# Supplementary Note: Mutational Analysis of a Nanobody Interface on a Fusarium Cyanovirin-N Domain-Containing Protein

The nanobody covers a patch where a short helical stretch of the target runs into a loop, with strand residues at its edges. The target is a cyanovirin-N domain-containing protein from Fusarium; the family's namesake, cyanovirin-N, is a sugar-binding protein. All structures and binding effects described here come from a structure prediction model, and none from a laboratory test.

Target sequence: MTEYDAVEEYYPEDPSLLIRSKINFHLAARDIELLQGHFLRAYVSWDGDWKQVTLDLDLYIGSSSEGRLVWGAKDFSWSCTKIELAKDIHGWCPTLYATSLDSRGRALRSALNLAQCIGIENGTLACSPDVRFEVEPVVNERHAILYFQVRS

Starting nanobody sequence: QVQLVESGGGSVQAGGSLRLSCAASGQTSSVYIYGWFRQAPGKEREGVAALKIDNGRTYYADSVKGRFTVSLDNAKNTVYLQMNSLKPEDTALYYCAAMTRLSSEPTDPSLYKYWGQGTQVTVSA

Residues are numbered sequentially along each chain as shown, not by an antibody scheme. At the centre of the target's patch lies Trp78, flanked by Ser77 and Ser79. Cys80, Thr81 and Lys82 continue into the loop, while Asp58, His38 and Leu101 lie further out. The binder reaches this surface with its three complementarity-determining regions (CDRs). Ile33 (CDR1), Lys52, Arg57 and Tyr59 (CDR2) and Pro106 (CDR3) all contact Trp78, and Arg57 also forms a salt bridge with Asp58. Leu102 (CDR3) covers Ser79, Cys80, Thr81 and Leu101.

Each mutant is built from the parent sequence, meaning the best-ranked design up to that point. A mutant that outranks its parent replaces it.

## 1. Ile33 to Leu, Asp54 to Asn, Thr58 to Leu

The first mutant changes one CDR1 residue and two in CDR2. In the parent sequence, Ile33 packs against target Trp78, Asp54 hydrogen-bonds to target Thr81, and Thr58 only grazes Trp78. The three mutations together bring a large predicted loss of affinity. The model offers no pose reliable enough to show new contacts. One possible reason is the loss of negative charge at position 54, but the mutations are not separated. The parent sequence stands.

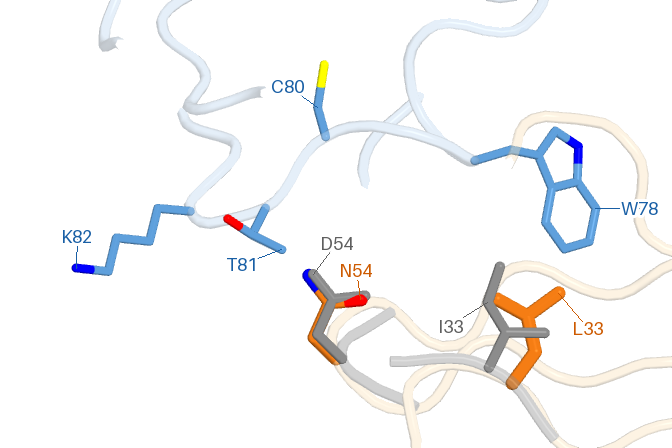
Close-up of Ile33 to Leu and Asp54 to Asn near target Trp78, Cys80, Thr81 and Lys82, with old side chains in gray, new ones in orange and target residues in blue. Throughout, dashed lines are the polar contacts of just the one model drawn; the text counts only contacts that most of the models share.

## 2. Leu51 to Asn, Arg57 to His, Leu102 to Val

Arg57 does a great deal in the parent sequence: it packs on target His38 and Trp78, pairs with the opposite charge of Asp58 and hydrogen-bonds to Ser77. Leu102 covers Ser79, Cys80, Thr81 and Leu101, and Leu51 lightly brushes Trp78. With all three replaced, the mutant underperforms the parent sequence in silico. Its interface cannot be read with confidence. His is shorter than Arg and often uncharged, so a weakened pairing with Asp58 is a plausible contributor.

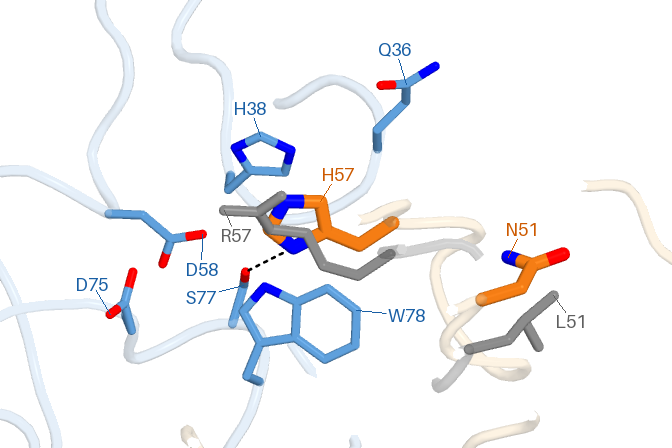
Close-up of Arg57 to His and Leu51 to Asn, with target Gln36, His38, Asp58, Asp75, Ser77 and Trp78.

## 3. Arg57 to Lys, Leu102 to Met, Ser103 to Gly

This mutant starts from the same parent sequence and keeps a positive charge at position 57. It also exchanges Leu102, with its cover over Ser79 to Thr81 and Leu101, for the more flexible Met, and removes the side chain of Ser103, which lies lightly against target Trp78 and Ser79. Predicted affinity falls. No trustworthy pose shows what the new residues touch. Lys retains the charge but not the broad, flat end of Arg, which may matter beside both Trp78 and Asp58.

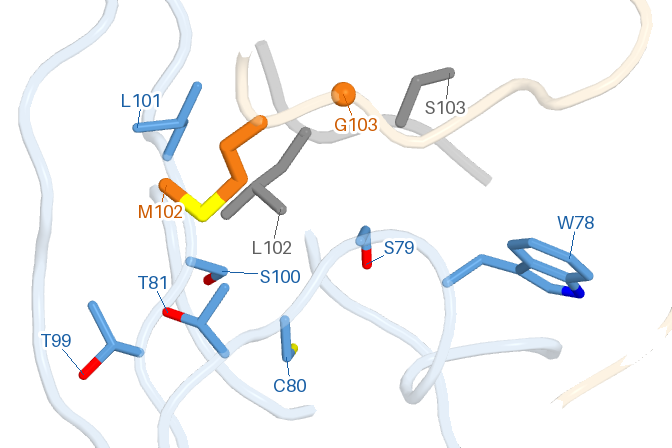
Close-up of Leu102 to Met and Ser103 to Gly, with target Trp78, Ser79, Cys80, Thr81, Thr99, Ser100 and Leu101.

## 4. Asp54 to Leu, Asn55 to Lys, Arg101 to Ile

Two neighbouring polar residues of CDR2 change here, along with one in CDR3. Asp54 hydrogen-bonds to target Thr81, the Asn55 side chain hydrogen-bonds to the backbone of Ser77, and Arg101 has slight contact with Leu101. The result is a large predicted loss, and the parent sequence is retained. The new contacts remain unresolved. Leu cannot replace the hydrogen bond of Asp54, which probably accounts for part of the drop.

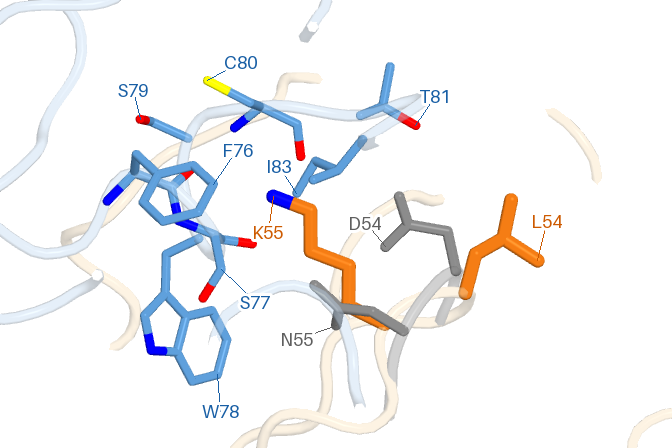
Close-up of Asn55 to Lys and Asp54 to Leu, laid onto the parent's pose, with target Phe76, Ser77, Trp78, Ser79, Cys80, Thr81 and Ile83.

## 5. Thr58 to Met, Leu102 to Trp

Both mutations enlarge a side chain. Thr58 barely meets target Trp78 in the parent sequence, whereas Leu102 sits over Ser79, Cys80, Thr81 and Leu101. The mutant ranks below the parent sequence, a clear predicted loss. Without a dependable pose, where the Trp goes is unknown. Its bulk may be too great for the space that Leu102 occupies, though Met58 could share the blame.

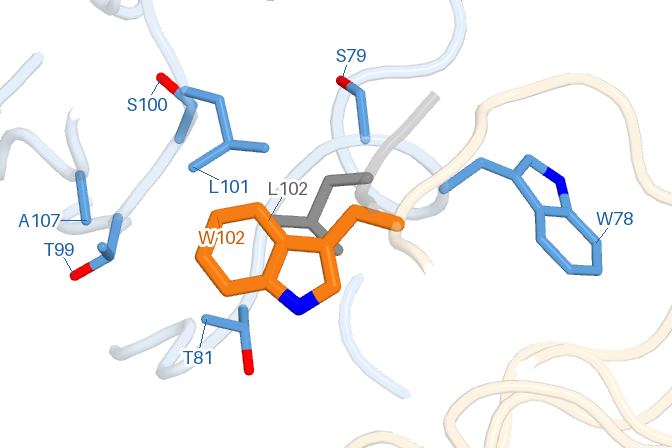
Close-up of Leu102 to Trp, with target Trp78, Ser79, Thr81, Thr99, Ser100, Leu101 and Ala107.

## 6. Arg57 to Trp, Arg101 to Tyr, Leu102 to Phe

Here aromatic residues replace two arginines and a leucine. Arg57 carries the salt bridge to target Asp58, the hydrogen bond to Ser77 and the packing on His38 and Trp78; Arg101 just reaches Leu101; Leu102 covers Ser79 to Thr81 and Leu101. Predicted affinity falls sharply. The model settles on no convincing arrangement for the new side chains. Trp could in principle stack on Trp78, but it has no charge to offer Asp58.

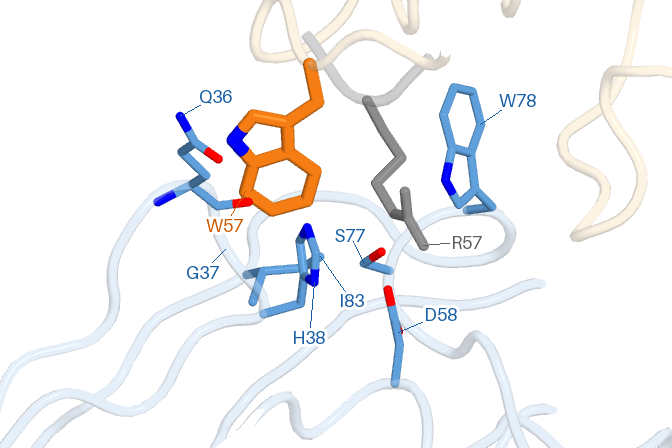
Close-up of Arg57 to Trp, with target Gln36, Gly37, His38, Asp58, Ser77, Trp78 and Ile83.

## 7. Ile53 to Thr, Leu102 to Phe, Leu111 to Glu

Phe at position 102 appears again, now with Arg57 and Arg101 left intact. Leu102 is the only one of the three parent residues with steady target contacts, to Ser79, Cys80, Thr81 and Leu101; Ile53 and Leu111 have none. In silico, the mutant underperforms the parent sequence. Its contacts cannot be assigned. A bulky ring in place of Leu102 may fit poorly, although the new charge at position 111 is an equally open explanation.

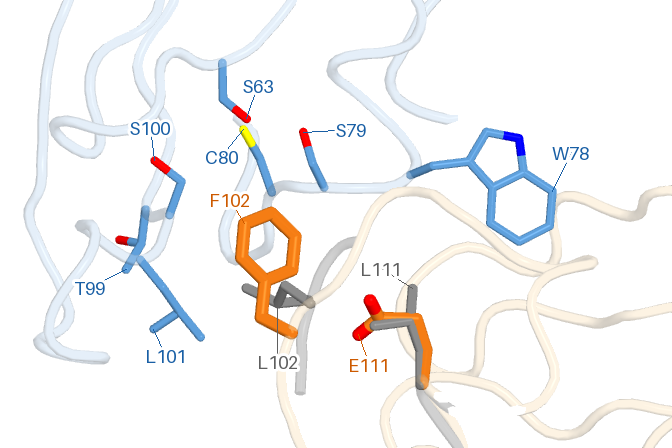
Close-up of Leu102 to Phe and Leu111 to Glu, laid onto the parent's pose, with target Ser63, Trp78, Ser79, Cys80, Thr99, Ser100 and Leu101.

## 8. Leu51 to Met, Arg57 to Ser, Tyr59 to Phe

All three mutations fall in CDR2 and its edge. Leu51 skims target Trp78, Tyr59 packs on it, and Arg57 joins Trp78 to His38, Ser77 and the acidic Asp58. A large predicted loss follows, so the parent sequence is unchanged. No firm pose emerges. Ser is small and neutral, so it can supply neither the reach nor the charge of Arg57, which is the likeliest single cause on chemical grounds.

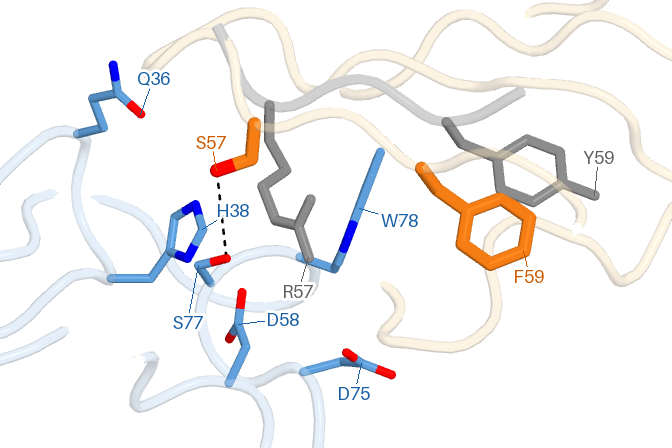
Close-up of Arg57 to Ser and Tyr59 to Phe, with target Gln36, His38, Asp58, Asp75, Ser77 and Trp78.

## 9. Ser104 to Thr, Pro106 to Val, Lys113 to Asp

These mutations are confined to CDR3. Ser104 lightly touches target Asp75, Trp78 and Ser79, Pro106 packs on Trp78, and Lys113 has no steady contact. The mutant outperforms the parent sequence in silico and takes its place, carrying Thr104, Val106 and Asp113 forward. Thr104 now packs on Asp75 and Trp78, Val106 keeps the contact with Trp78, and Asp113 still touches nothing steadily. The extra methyl group of Thr may help fill space beside Trp78, but the shares of the three mutations are unknown.

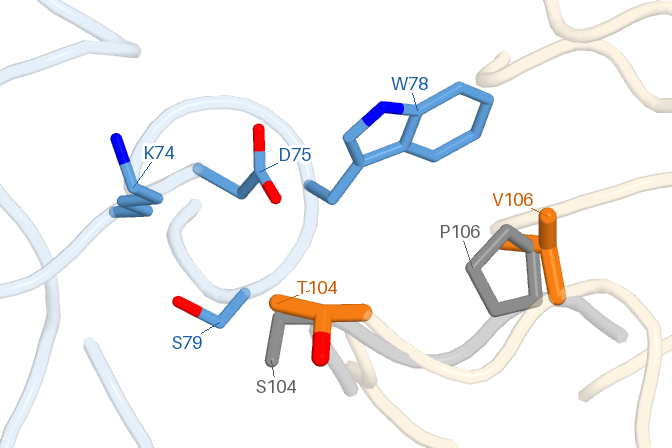
Close-up of Ser104 to Thr and Pro106 to Val, with target Lys74, Asp75, Trp78 and Ser79.

## 10. Leu51 to Val, Tyr59 to Thr, Val106 to Gly

In the new parent sequence, Tyr59 and Val106 both pack on target Trp78, with Leu51 at the margin of the same residue. All three become smaller. Predicted affinity drops by a large margin, and the parent sequence stays. No confident contacts can be listed for the mutant. Less side-chain surface around the large Trp78 is a reasonable explanation for the combined effect.

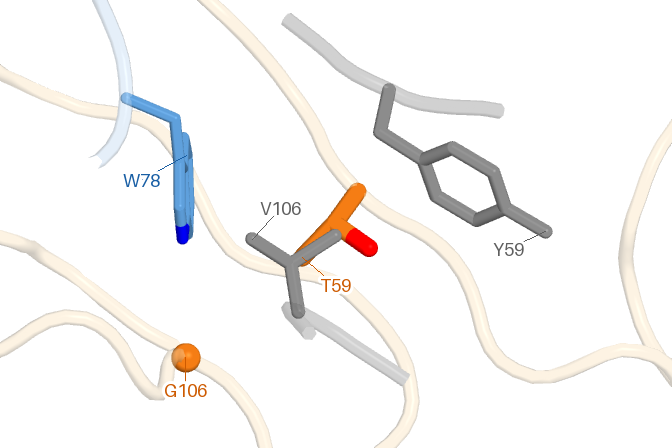
Close-up of Tyr59 to Thr and Val106 to Gly, with target Trp78.

## 11. Asp54 to Asn, Asn55 to Gly

This pair alters only the polar tip of CDR2. Asp54 hydrogen-bonds to target Thr81, and the side chain of Asn55 does so to the backbone of Ser77. Again the predicted loss is large. The model's pose is too uncertain to interpret. Gly has no side chain with which to replace the Asn55 hydrogen bond, and Asn at position 54 removes a charge; either could contribute.

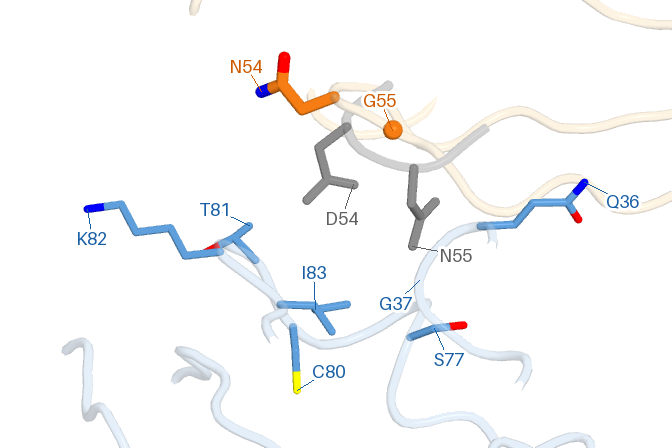
Close-up of Asn55 to Gly and Asp54 to Asn, with target Gln36, Gly37, Ser77, Cys80, Thr81, Lys82 and Ile83.

## 12. Lys52 to Val, Asn55 to Tyr, Ser103 to Trp

The side chain of Lys52 hydrogen-bonds to the backbone of target Ser77 and Cys80 while packing on Ser77 and Trp78. Asn55 holds the backbone of Ser77, and Ser103 makes minor contact with Trp78 and Ser79. Replacing all three leaves the mutant far behind the parent sequence in predicted affinity. Its new contacts are indeterminate. Val cannot form the side-chain hydrogen bonds of Lys52, a probable part of the loss alongside the two bulky aromatics.

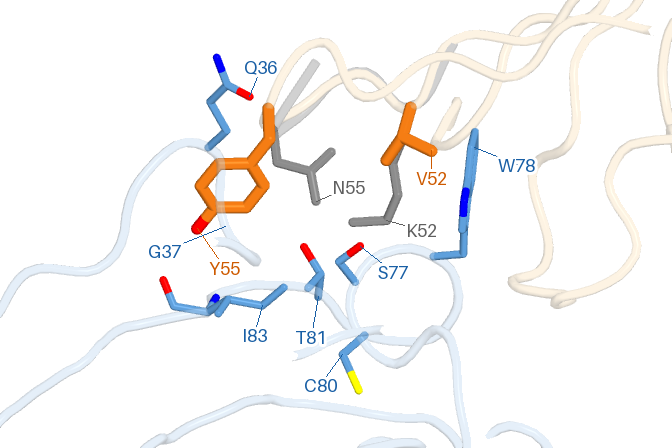
Close-up of Asn55 to Tyr and Lys52 to Val, laid onto the parent's pose, with target Gln36, Gly37, Ser77, Trp78, Cys80, Thr81 and Ile83.

## 13. Asp54 to Glu, Leu102 to Thr

One mutation lengthens an acidic side chain; the other makes a hydrophobic one polar. Asp54 hydrogen-bonds to target Thr81, and Leu102 packs on Ser79, Cys80 and Thr81. Predicted affinity is essentially unchanged, and the parent sequence is kept. Glu54 packs on Thr81 and hydrogen-bonds to the backbone of Lys82, while Thr102 packs on Ser79 and hydrogen-bonds to its backbone. Thr104 loses its packing on Trp78. The new polar contacts may simply offset the lost packing.

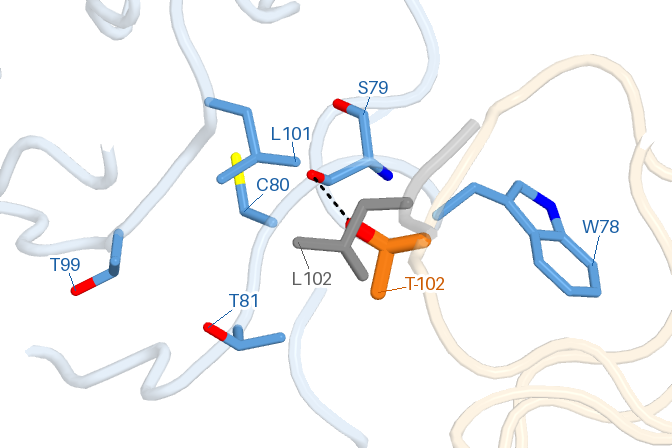
Close-up of Leu102 to Thr, with target Trp78, Ser79, Cys80, Thr81, Thr99 and Leu101.

## 14. Tyr59 to Asn, Leu102 to Pro

Tyr59 packs on target Trp78, and Leu102 on Ser79, Cys80 and Thr81. The mutations replace an aromatic residue with a small polar one and a flexible side chain with a rigid ring. The mutant shows a large predicted gain and becomes the parent sequence, with Asn59 and Pro102 carried forward. Asn59 still packs on Trp78, and Pro102 on Ser79 and Thr81. Arg101 now packs on Leu101, and the backbones of Ser103 and Trp78 hydrogen-bond to each other. In exchange, the Asp54 bond to Thr81 and the Thr104 packing on Trp78 disappear. The rigidity of Pro may favor this loop arrangement, but the mutations are not tested apart.

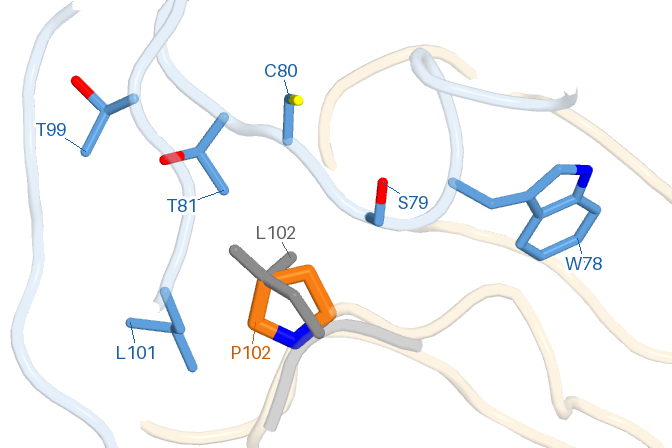
Close-up of Leu102 to Pro, with target Trp78, Ser79, Cys80, Thr81, Thr99 and Leu101.

## 15. Ile33 to Leu, Ser103 to Gly, Val106 to Leu

In the current parent sequence, Ile33 and Val106 pack on target Trp78, and the backbone of Ser103 hydrogen-bonds to that of Trp78. The mutant falls well short of the parent sequence in silico. What replaces the old contacts is unclear. Gly retains a backbone but makes it more flexible, which could loosen the loop; the reshaped side chains at positions 33 and 106 may matter as much.

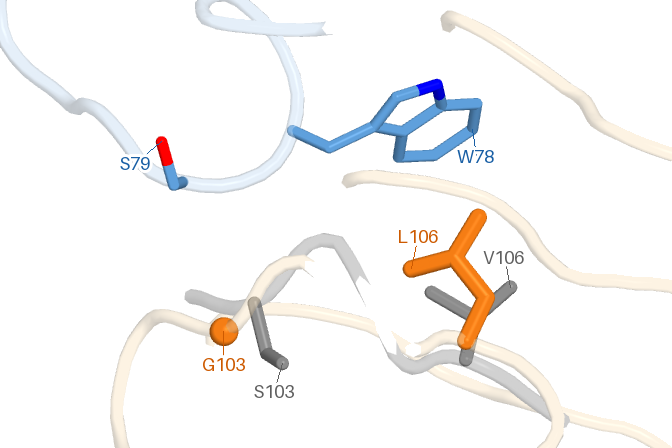
Close-up of Ser103 to Gly and Val106 to Leu, with target Trp78 and Ser79.

## 16. Tyr32 to Ile, Leu51 to Asp, Ile53 to Thr

Tyr32 packs on target Thr81, Leu51 scarcely meets Trp78, and Ile53 has no steady contact. There is a predicted gain, and the mutant becomes the parent sequence, adding Ile32, Asp51 and Thr53. Ile32 still packs on Thr81, Asp51 and Thr53 have no steady contact, and Pro102 additionally packs on Cys80. These small differences do not really explain the improvement, and its source among the three mutations stays open.

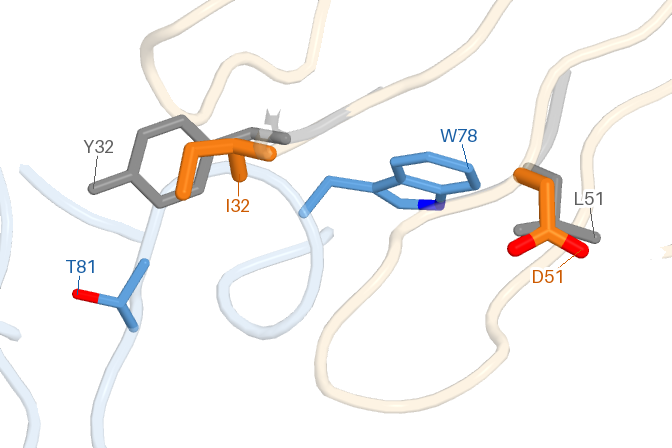
Close-up of Tyr32 to Ile and Leu51 to Asp, with target Trp78 and Thr81.

## 17. Thr58 to Leu, Pro102 to Phe, Val106 to Pro

Pro102 packs on target Ser79, Cys80, Thr81 and Leu101 in the parent sequence, Val106 packs on Trp78, and Thr58 sits at the edge of Trp78. The last mutation restores the starting residue at position 106. Predicted affinity declines steeply, so the parent sequence remains. The mutant's pose is not defined well enough to compare. Phe is larger than Pro and lacks its rigid backbone, a likely but unisolated disadvantage.

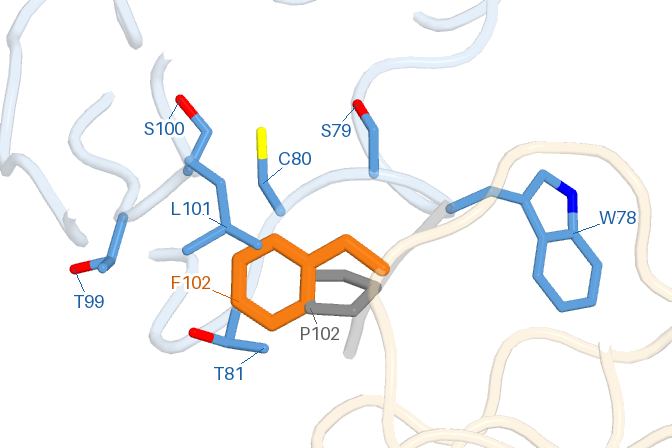
Close-up of Pro102 to Phe, with target Trp78, Ser79, Cys80, Thr81, Thr99, Ser100 and Leu101.

## 18. Asp54 to Tyr, Thr58 to Tyr

Both CDR2 residues have only light contacts in the parent sequence: Asp54 with target Cys80, Thr81 and Lys82, and Thr58 with Trp78. Each becomes a large aromatic. The mutant suffers a large predicted loss and is not carried forward. No new contact can be given with confidence. Two bulky rings may crowd a closely packed surface, and Tyr54 also lacks the negative charge of Asp.

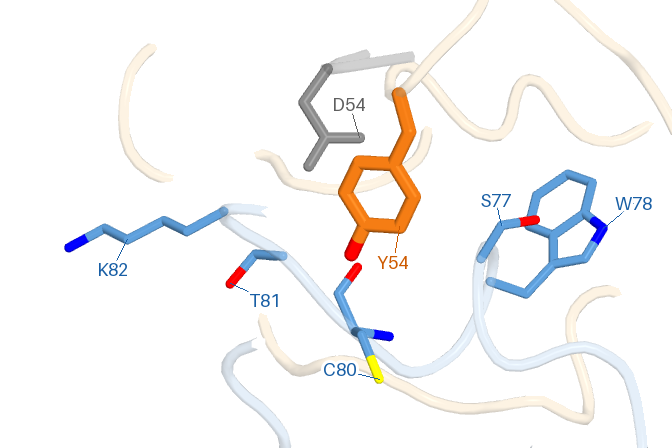
Close-up of Asp54 to Tyr, laid onto the parent's pose, with target Ser77, Trp78, Cys80, Thr81 and Lys82.

## Final sequence and what the target wants

The best-ranked design is the parent sequence established by mutant 16. It combines Ile32, Asp51, Thr53, Asn59, Pro102, Thr104, Val106 and Asp113, and it shows a large predicted gain over the starting nanobody.

Final nanobody sequence: QVQLVESGGGSVQAGGSLRLSCAASGQTSSVIIYGWFRQAPGKEREGVAADKTDNGRTNYADSVKGRFTVSLDNAKNTVYLQMNSLKPEDTALYYCAAMTRPSTEVTDPSLYDYWGQGTQVTVSA

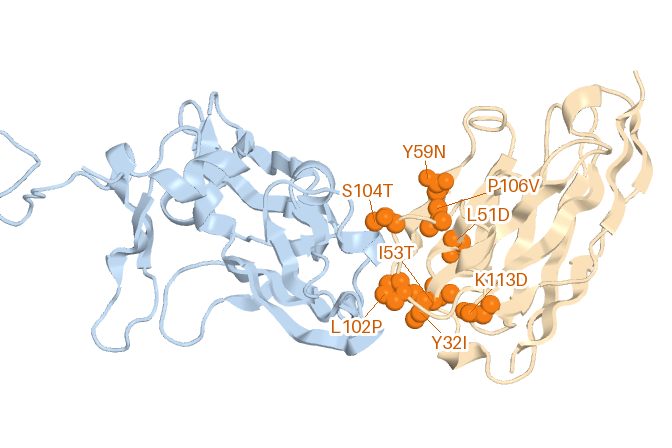
The whole final complex, with the target in pale blue, the binder in pale orange and the side chains that differ from the start as orange spheres.

The predictions favor a binder that surrounds target Trp78 with fitted, moderately sized side chains. Ile33 and Val106 serve this role; Leu at either position, and Gly or Pro at 106 once Val is in place, occur only in losing mutants. At position 59, Asn is part of the largest gain, while Phe and Thr appear in losses, so an aromatic residue is not essential there.

Around Trp78, the favored chemistry is polar and specific. Arg57 suits Asp58, Ser77, His38 and Trp78 together, and His, Lys, Trp and Ser all accompany losses. Lys52 and Asn55 reach the target's backbone through their side chains, and no replacement tried at either appears in a successful mutant. Position 54 seems to prefer an acid: Glu is neutral alongside Thr102, whereas Asn, Leu and Tyr come with large losses.

Over Ser79, Cys80, Thr81 and Leu101, position 102 favors compact Pro. Thr is tolerated beside Glu54, while Val, Met, Phe and Trp all occur in losing mutants. Bulky hydrophobic or aromatic residues are also best avoided at position 58, and Arg101 and Ser103 are best left alone.

Because every mutant combines mutations, these are preferences rather than isolated effects. That caution applies most to positions 51, 53 and 113, whose final residues make no steady target contact.